# Reading the interface of a minibinder against a FecR/PupR family regulator

The target is a FecR/PupR family sigma factor regulator from Pseudomonas aeruginosa, possibly a single domain of it. Its site is largely helical and mixes hydrophobic side chains with charged ones.

Target sequence: MNSPQEQQQIRQQGAEWAIRLDGGDLDRSRREALDGWLAADPRHPAALALAQRTWKQLGSLAEPRTMVQTPASGGCSSR

Starting minibinder, 70 residues: SNLSAPQIAILRVFKRMAENGELSPRFIRAAIRRILAALGYSKKEIEEIVKGLDDEEAEKALIRVIEENA

Folding the sequences together gives this model.
Amino acid sequence: MNSPQEQQQIRQQGAEWAIRLDGGDLDRSRREALDGWLAADPRHPAALALAQRTWKQLGSLAEPRTMVQTPASGGCSSR
Amino acid sequence: SNLSAPQIAILRVFKRMAENGELSPRFIRAAIRRILAALGYSKKEIEEIVKGLDDEEAEKALIRVIEENA
């Protein structure tokens, strides 16, 4: 089991990356730093993915009435 | 009604960025709307709150809401 402090640190780092990526910056230095961070710890890719999903879910809480979350009909998750 | 650990992590990043002046006024309002929705506020309540804030008030409100919930 990871320590609570390690889990919190990893979550915060993932959240920082998710927010910066949402901004859509085309910055080579930041991209290289992200790749390095993702490679440094096997827990980091999942932390980033969770933070990105969480940020999108927060947006969905404000507007849940629309049924379609996936625009493509070819996706398996929609049946 | 409690925020999840991933949600708290996002809020703390927003607080740091707001304190450093790194967030646009539009992004600050978007963040407030999402946080209030996660806390169970209705859409009408959120719009009344956000509509009543100028840019500096919105930044301070974001920081305060995060301090109260994270």

The binder's first helix lies against target residues that include R11, E16, I19, T54 and W55, while its second helix follows the stretch from W55 to A62. Each variant is made from the best design so far, called the parent. All structures and outcomes here come from computation rather than experiment.

## 1. Positions 6 and 37

Binder P6, in the first helix, rests on target L50 and T54, and binder A37, in the second, meets target L61 and A62. What follows from P to F at position 6 with A to Y at position 37?

Computed binding goes down, and the parent stays. The variant has no dependable placement on the target. Either aromatic ring might crowd its surroundings, but their effects cannot be separated.

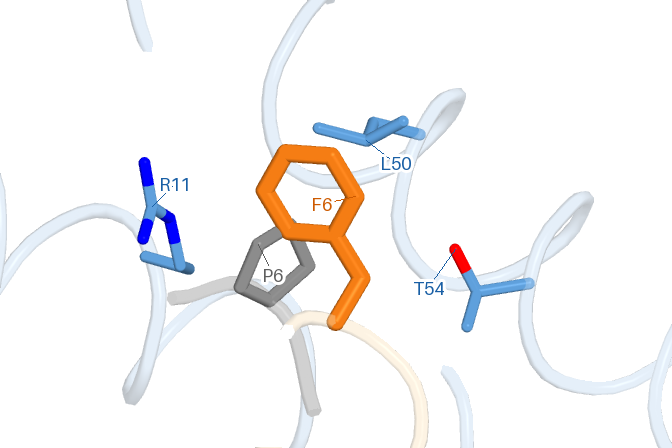
P to F at position 6, with the old side chain gray, the new one orange, and target R11, L50 and T54 blue. Here and below, any dashes link polar atoms that lie close in one sampled model; the description keeps to bonds found in a majority of the models.

## 2. Positions 7 and 37

Binder Q7 lies in the first helix against target T54 and L58, and binder A37 still touches target L61 and A62. How does the design take Q to Y at position 7 with A to M at position 37?

It scores below the parent, and both edits are dropped. Its position is too uncertain to show new contacts, so added bulk is only a possible cause.

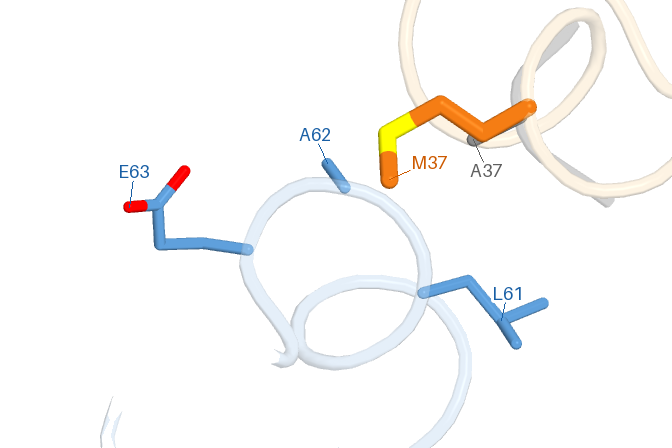
A to M at position 37, with the variant laid onto the parent's pose beside target L61, A62 and E63.

## 3. Position 6

What happens with P to A at position 6 alone, where the binder's proline meets target L50 and T54?

This variant is predicted to bind far worse and cannot be placed reliably. Proline stays. Its compact ring may fit this surface while steadying the start of the helix, a combination that neither alanine nor phenylalanine offers.

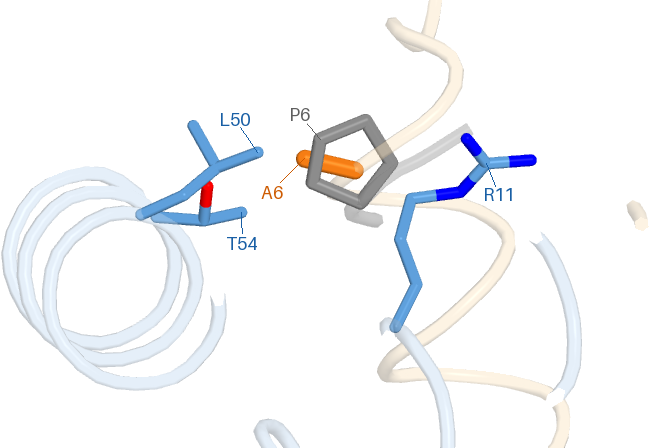
P to A at position 6, near target R11, L50 and T54.

## 4. Positions 37 and 38

In the binder's second helix, A37 contacts target L61 and A62, while its neighbor A38 grazes target L58 and L61. What comes of A to M at position 37 with A to T at position 38?

Computed binding is about unchanged, so the parent is kept. The methionine rests on target G59, and the threonine meets target L58 and hydrogen bonds to the G59 backbone. These contacts may simply replace the old ones. Methionine's acceptance here hints that the tyrosine was the costlier edit in variant 2.

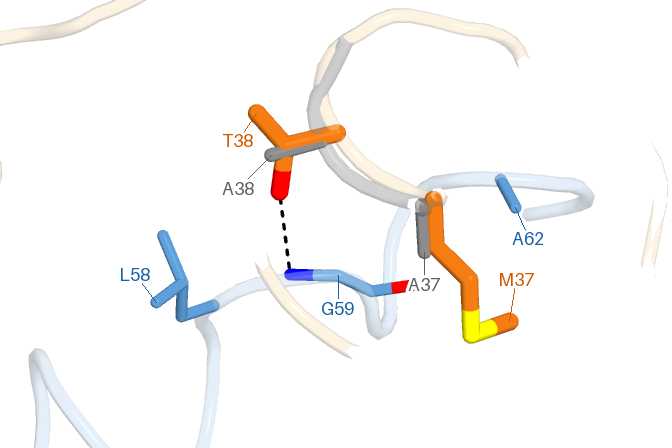
A to M at position 37 and A to T at position 38, with the old binder laid onto the new pose near target L58, G59 and A62.

## 5. Positions 10 and 43

Binder I10, in the first helix, presses against target T54 and W55. Binder K43, in the third, only brushes target A62 and E63. What is the effect of I to V at position 10 with K to E at position 43?

The variant scores far below the parent and is set aside, with no trustworthy bound structure. Valine may leave a gap by removing a carbon, or glutamate may repel target E63. The pair leaves both explanations open.

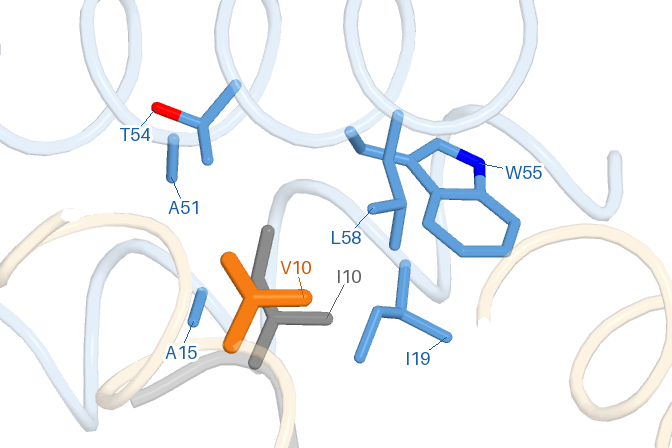
I to V at position 10, among target A15, I19, A51, T54, W55 and L58.

## 6. Position 10

How does I to D at position 10 fare by itself, replacing the binder's isoleucine against target T54 and W55?

Computed binding goes down sharply, and isoleucine is retained. No clear arrangement of the complex emerges. A charged carboxylate is costly to remove from water, and this largely nonpolar patch probably offers little in return.

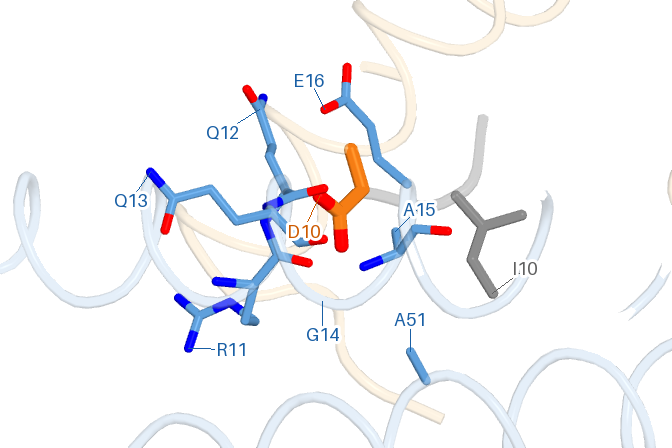
I to D at position 10, with the variant laid onto the parent's pose near target R11, Q12, Q13, G14, A15, E16 and A51.

## 7. Positions 7 and 43

Binder Q7 contacts target T54 and L58, and binder K43 skims target A62 and E63. Where does Q to H at position 7 with K to E at position 43 leave the design?

It is predicted to bind worse, and neither edit is kept. The new contacts cannot be read with confidence. A rigid ring might fit less well than flexible glutamine, as in variant 2, but the charge reversal could also be responsible.

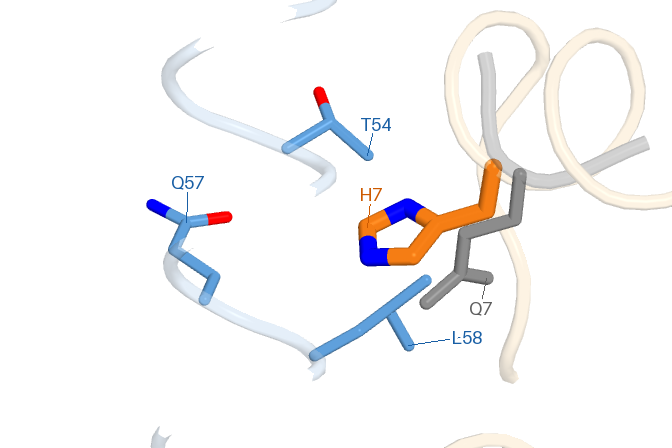
Q to H at position 7, beside target T54, Q57 and L58.

## 8. Position 3

Binder L3 sits in the loop before the first helix and makes no consistent contact with the target. What does L to F at position 3 do?

Computed binding goes up by a wide margin, and this variant becomes the parent. The phenylalanine lies against target L58, suggesting that its broad ring covers hydrophobic surface that leucine missed. Nearby, binder A37 trades target A62 for G59, and binder R34 loses its contact with G59.

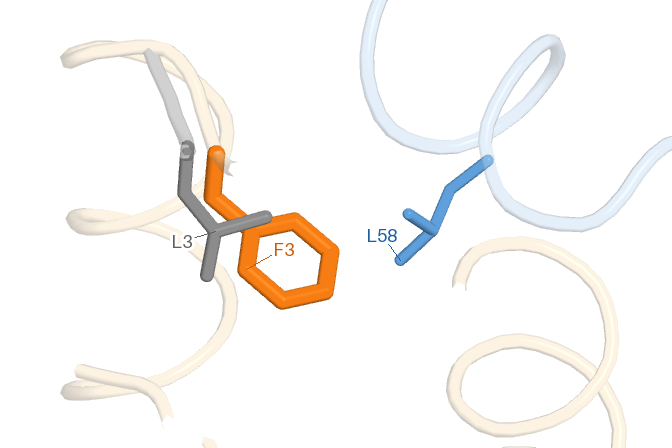
L to F at position 3, with target L58.

## 9. Positions 3 and 9

Binder F3 now touches target L58, and binder A9, in the first helix, sits against target R11 and Q12. What results from F to Y at position 3 with A to S at position 9?

The variant scores far below the parent, which stays. Its binding geometry is unresolved. Each edit adds a hydroxyl group at a contact, where it might lose water without finding a partner, though either edit could account for the drop.

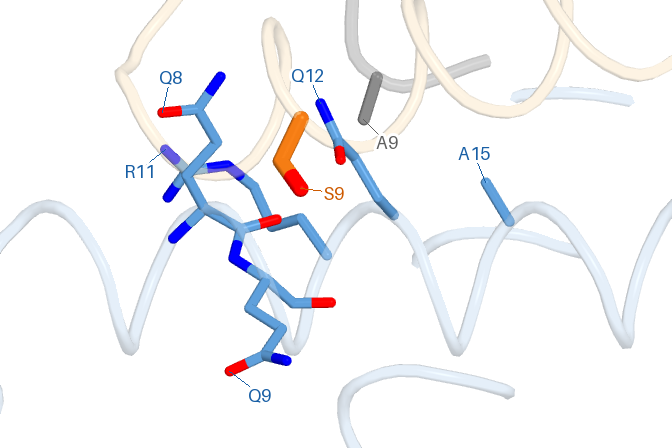
A to S at position 9, with the variant laid onto the parent's pose near target Q8, Q9, R11, Q12 and A15.

## 10. Positions 17 and 70

In the parent, M17 of the first helix leans on target R20, while A70, at the binder's end, has no lasting target contact. How do M to R at position 17 and A to T at position 70 work out?

The variant is predicted to bind better, and both edits are carried forward. The arginine only grazes target E16, I19 and R20, and the threonine makes no steady contact. Binder A5 gains contact with target R11, binder A9 gains a backbone hydrogen bond to target Q12, and binder E22 loses its salt bridge with target R20. A small shift of the helix may be involved, but the edited residues' contacts do not explain the gain.

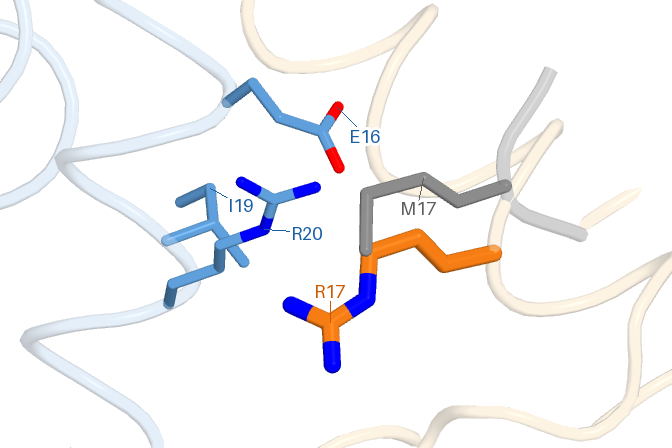
M to R at position 17, near target E16, I19 and R20.

## 11. Position 11

Binder L11, in the first helix, makes only glancing contact with target L58. What about L to M at position 11?

The variant scores about level with the parent, so leucine remains. Methionine finds no regular partner on the target, and a swap between similar hydrophobic residues at the interface's edge probably matters little.

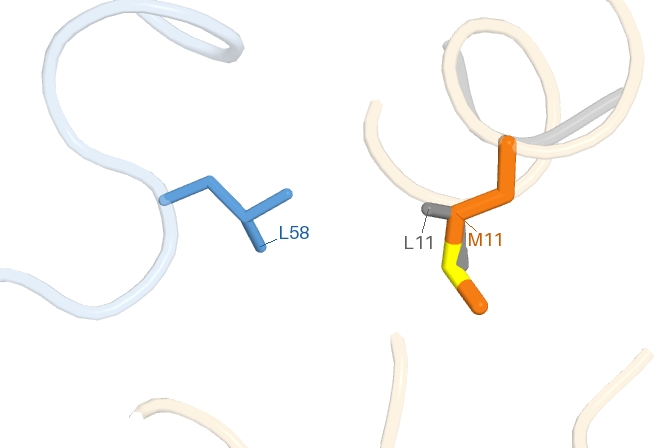
L to M at position 11, with target L58.

## 12. Position 14

Binder F14 extends from the first helix onto target I19 and W55. How does the design respond to F to V at position 14?

Computed binding holds roughly steady, and the parent is retained. Valine still reaches both target residues, which may be enough. Binder A31 gains contact with target W55, while binder P6 loses target T54 and binder A9 loses both its packing and its hydrogen bond with target Q12.

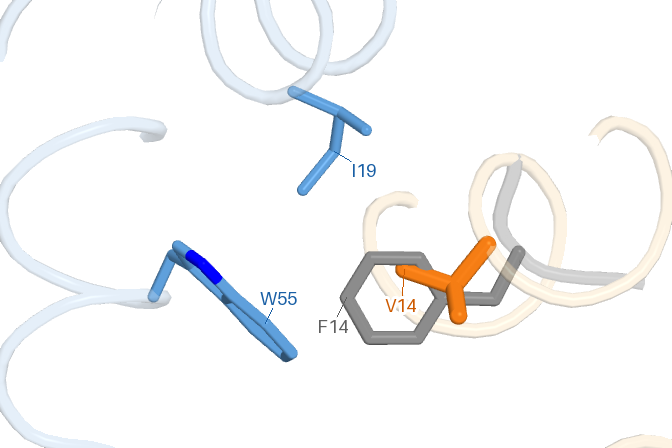
F to V at position 14, beside target I19 and W55.

## 13. Position 13, tryptophan

Binder V13, in the first helix, sits among target A15, E16 and I19. What follows from V to W at position 13?

The variant is predicted to bind much worse and is discarded. It has no convincing placement, plausibly because the large indole ring holds the two helices apart.

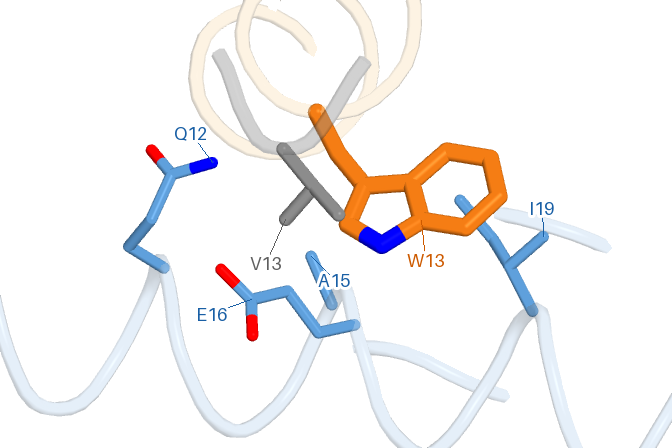
V to W at position 13, near target Q12, A15, E16 and I19.

## 14. Position 13, serine

At that same contact with target A15, E16 and I19, what does V to S at position 13 bring?

Computed binding goes down steeply, and valine stays. The modelled complex is unreliable. Serine should have room, so the likelier problem is the loss of valine's methyl groups against target A15 and I19.

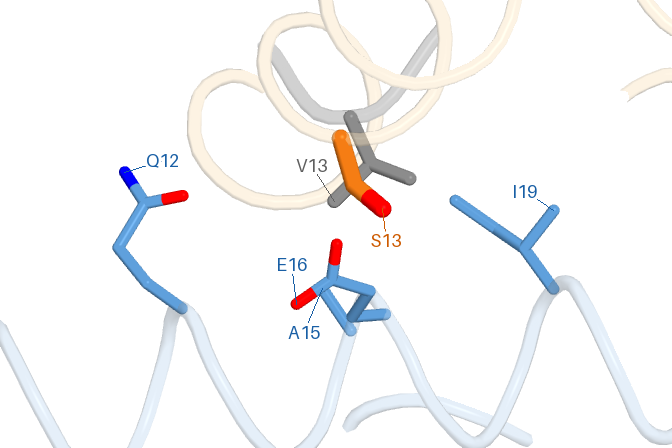
V to S at position 13, beside target Q12, A15, E16 and I19.

## 15. Position 13, phenylalanine

How does V to F at position 13 compare, putting a nonpolar ring where the binder's valine meets target A15, E16 and I19?

It scores far below the parent and is dropped, again without a credible bound arrangement. Together, the three replacements suggest a space that needs a side chain both compact and hydrophobic.

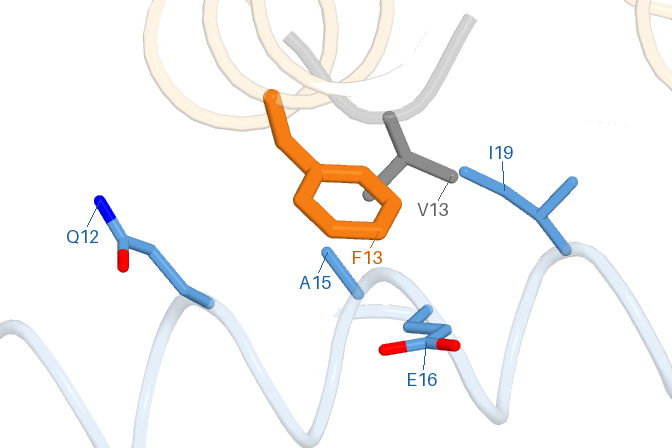
V to F at position 13, among target Q12, A15, E16 and I19.

## 16. Position 30

Binder A30, in the second helix, just reaches target W55. What is the result of A to K at position 30?

The variant scores above the parent and replaces it. The lysine lies along target W55 and forms a salt bridge with target D22, so both its hydrocarbon stem and its charged tip probably contribute. These contacts appear to outweigh binder R34's lost hydrogen bonds to the backbone of target K56 and L58.

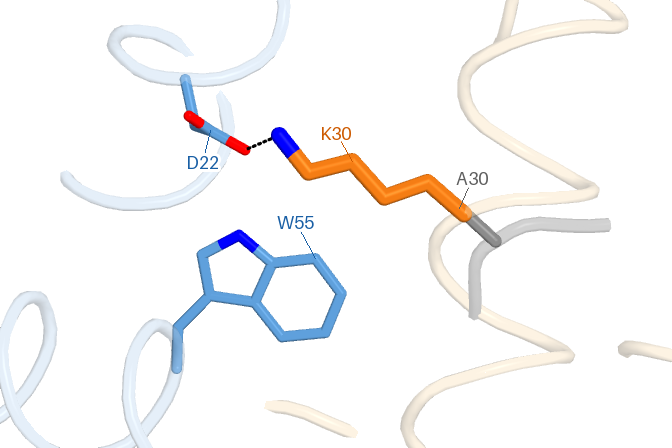
A to K at position 30, with target D22 and W55.

## 17. Position 10

In this parent, I10 nestles among target A15, I19, A51 and W55. What happens with I to T at position 10?

The variant is predicted to bind far worse, so isoleucine stays. Threonine makes only faint contact with target A15, I19, T54 and W55. Binder F27 loses target D22 and G23, and binder A38 loses target L58, although binder R17 gains a salt bridge with target E16. The smaller, more polar side chain likely underfills a hydrophobic pocket, which also fits the valine and aspartate variants.

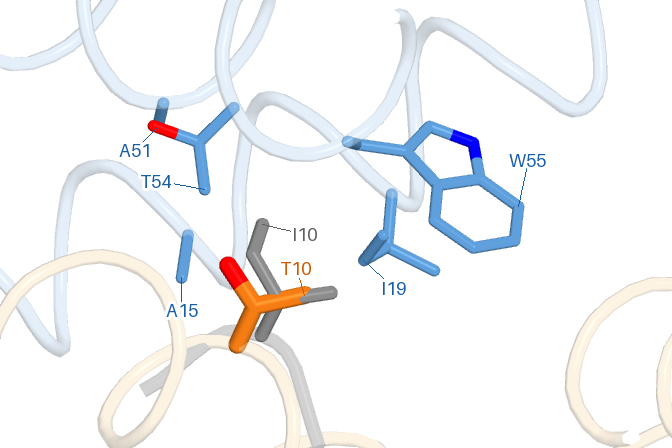
I to T at position 10, among target A15, I19, A51, T54 and W55.

## The best design and what this target favors

Variant 16 is the best overall and is predicted to bind far better than the start. It carries L to F at position 3, M to R at position 17, A to K at position 30 and A to T at position 70.

Final sequence: SNFSAPQIAILRVFKRRAENGELSPRFIRKAIRRILAALGYSKKEIEEIVKGLDDEEAEKALIRVIEENT

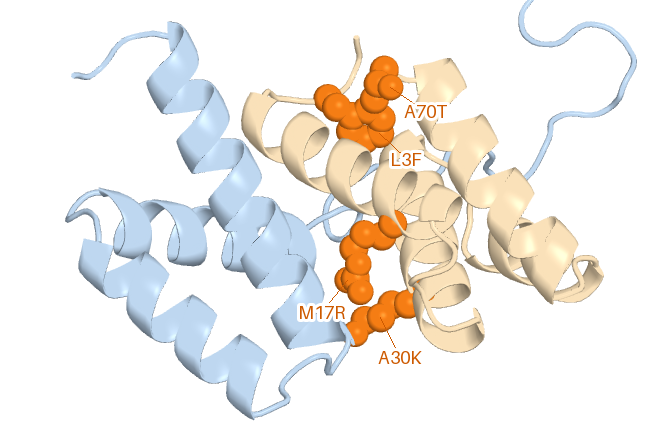
The whole final complex, with the target pale blue, the binder pale orange, and side chains that differ from the start as orange spheres.

The predictions favor a closely fitted hydrophobic center on the binder's first helix: isoleucine at position 10 against target A15, I19, A51 and W55, and compact valine at position 13 against target A15, E16 and I19. Position 14 accepts phenylalanine or valine. Toward the binder's N terminus, they favor proline at position 6 and phenylalanine at position 3, the latter covering target L58.

Around that center, the modelled interface pairs long, positive side chains with the target's acids. Binder K30 reaches target D22 while lying on W55, binder R16 pairs with target E16, and binder R17 pairs with target D25. Of these, only the lysine was tested alone.

The predictions argue against smaller or polar residues at position 10, aromatic or polar ones at position 13, and replacing the proline at position 6. Rings at position 7, added hydroxyls at positions 3 and 9, tyrosine at position 37 and glutamate at position 43 also merit caution, though that evidence comes only from paired edits.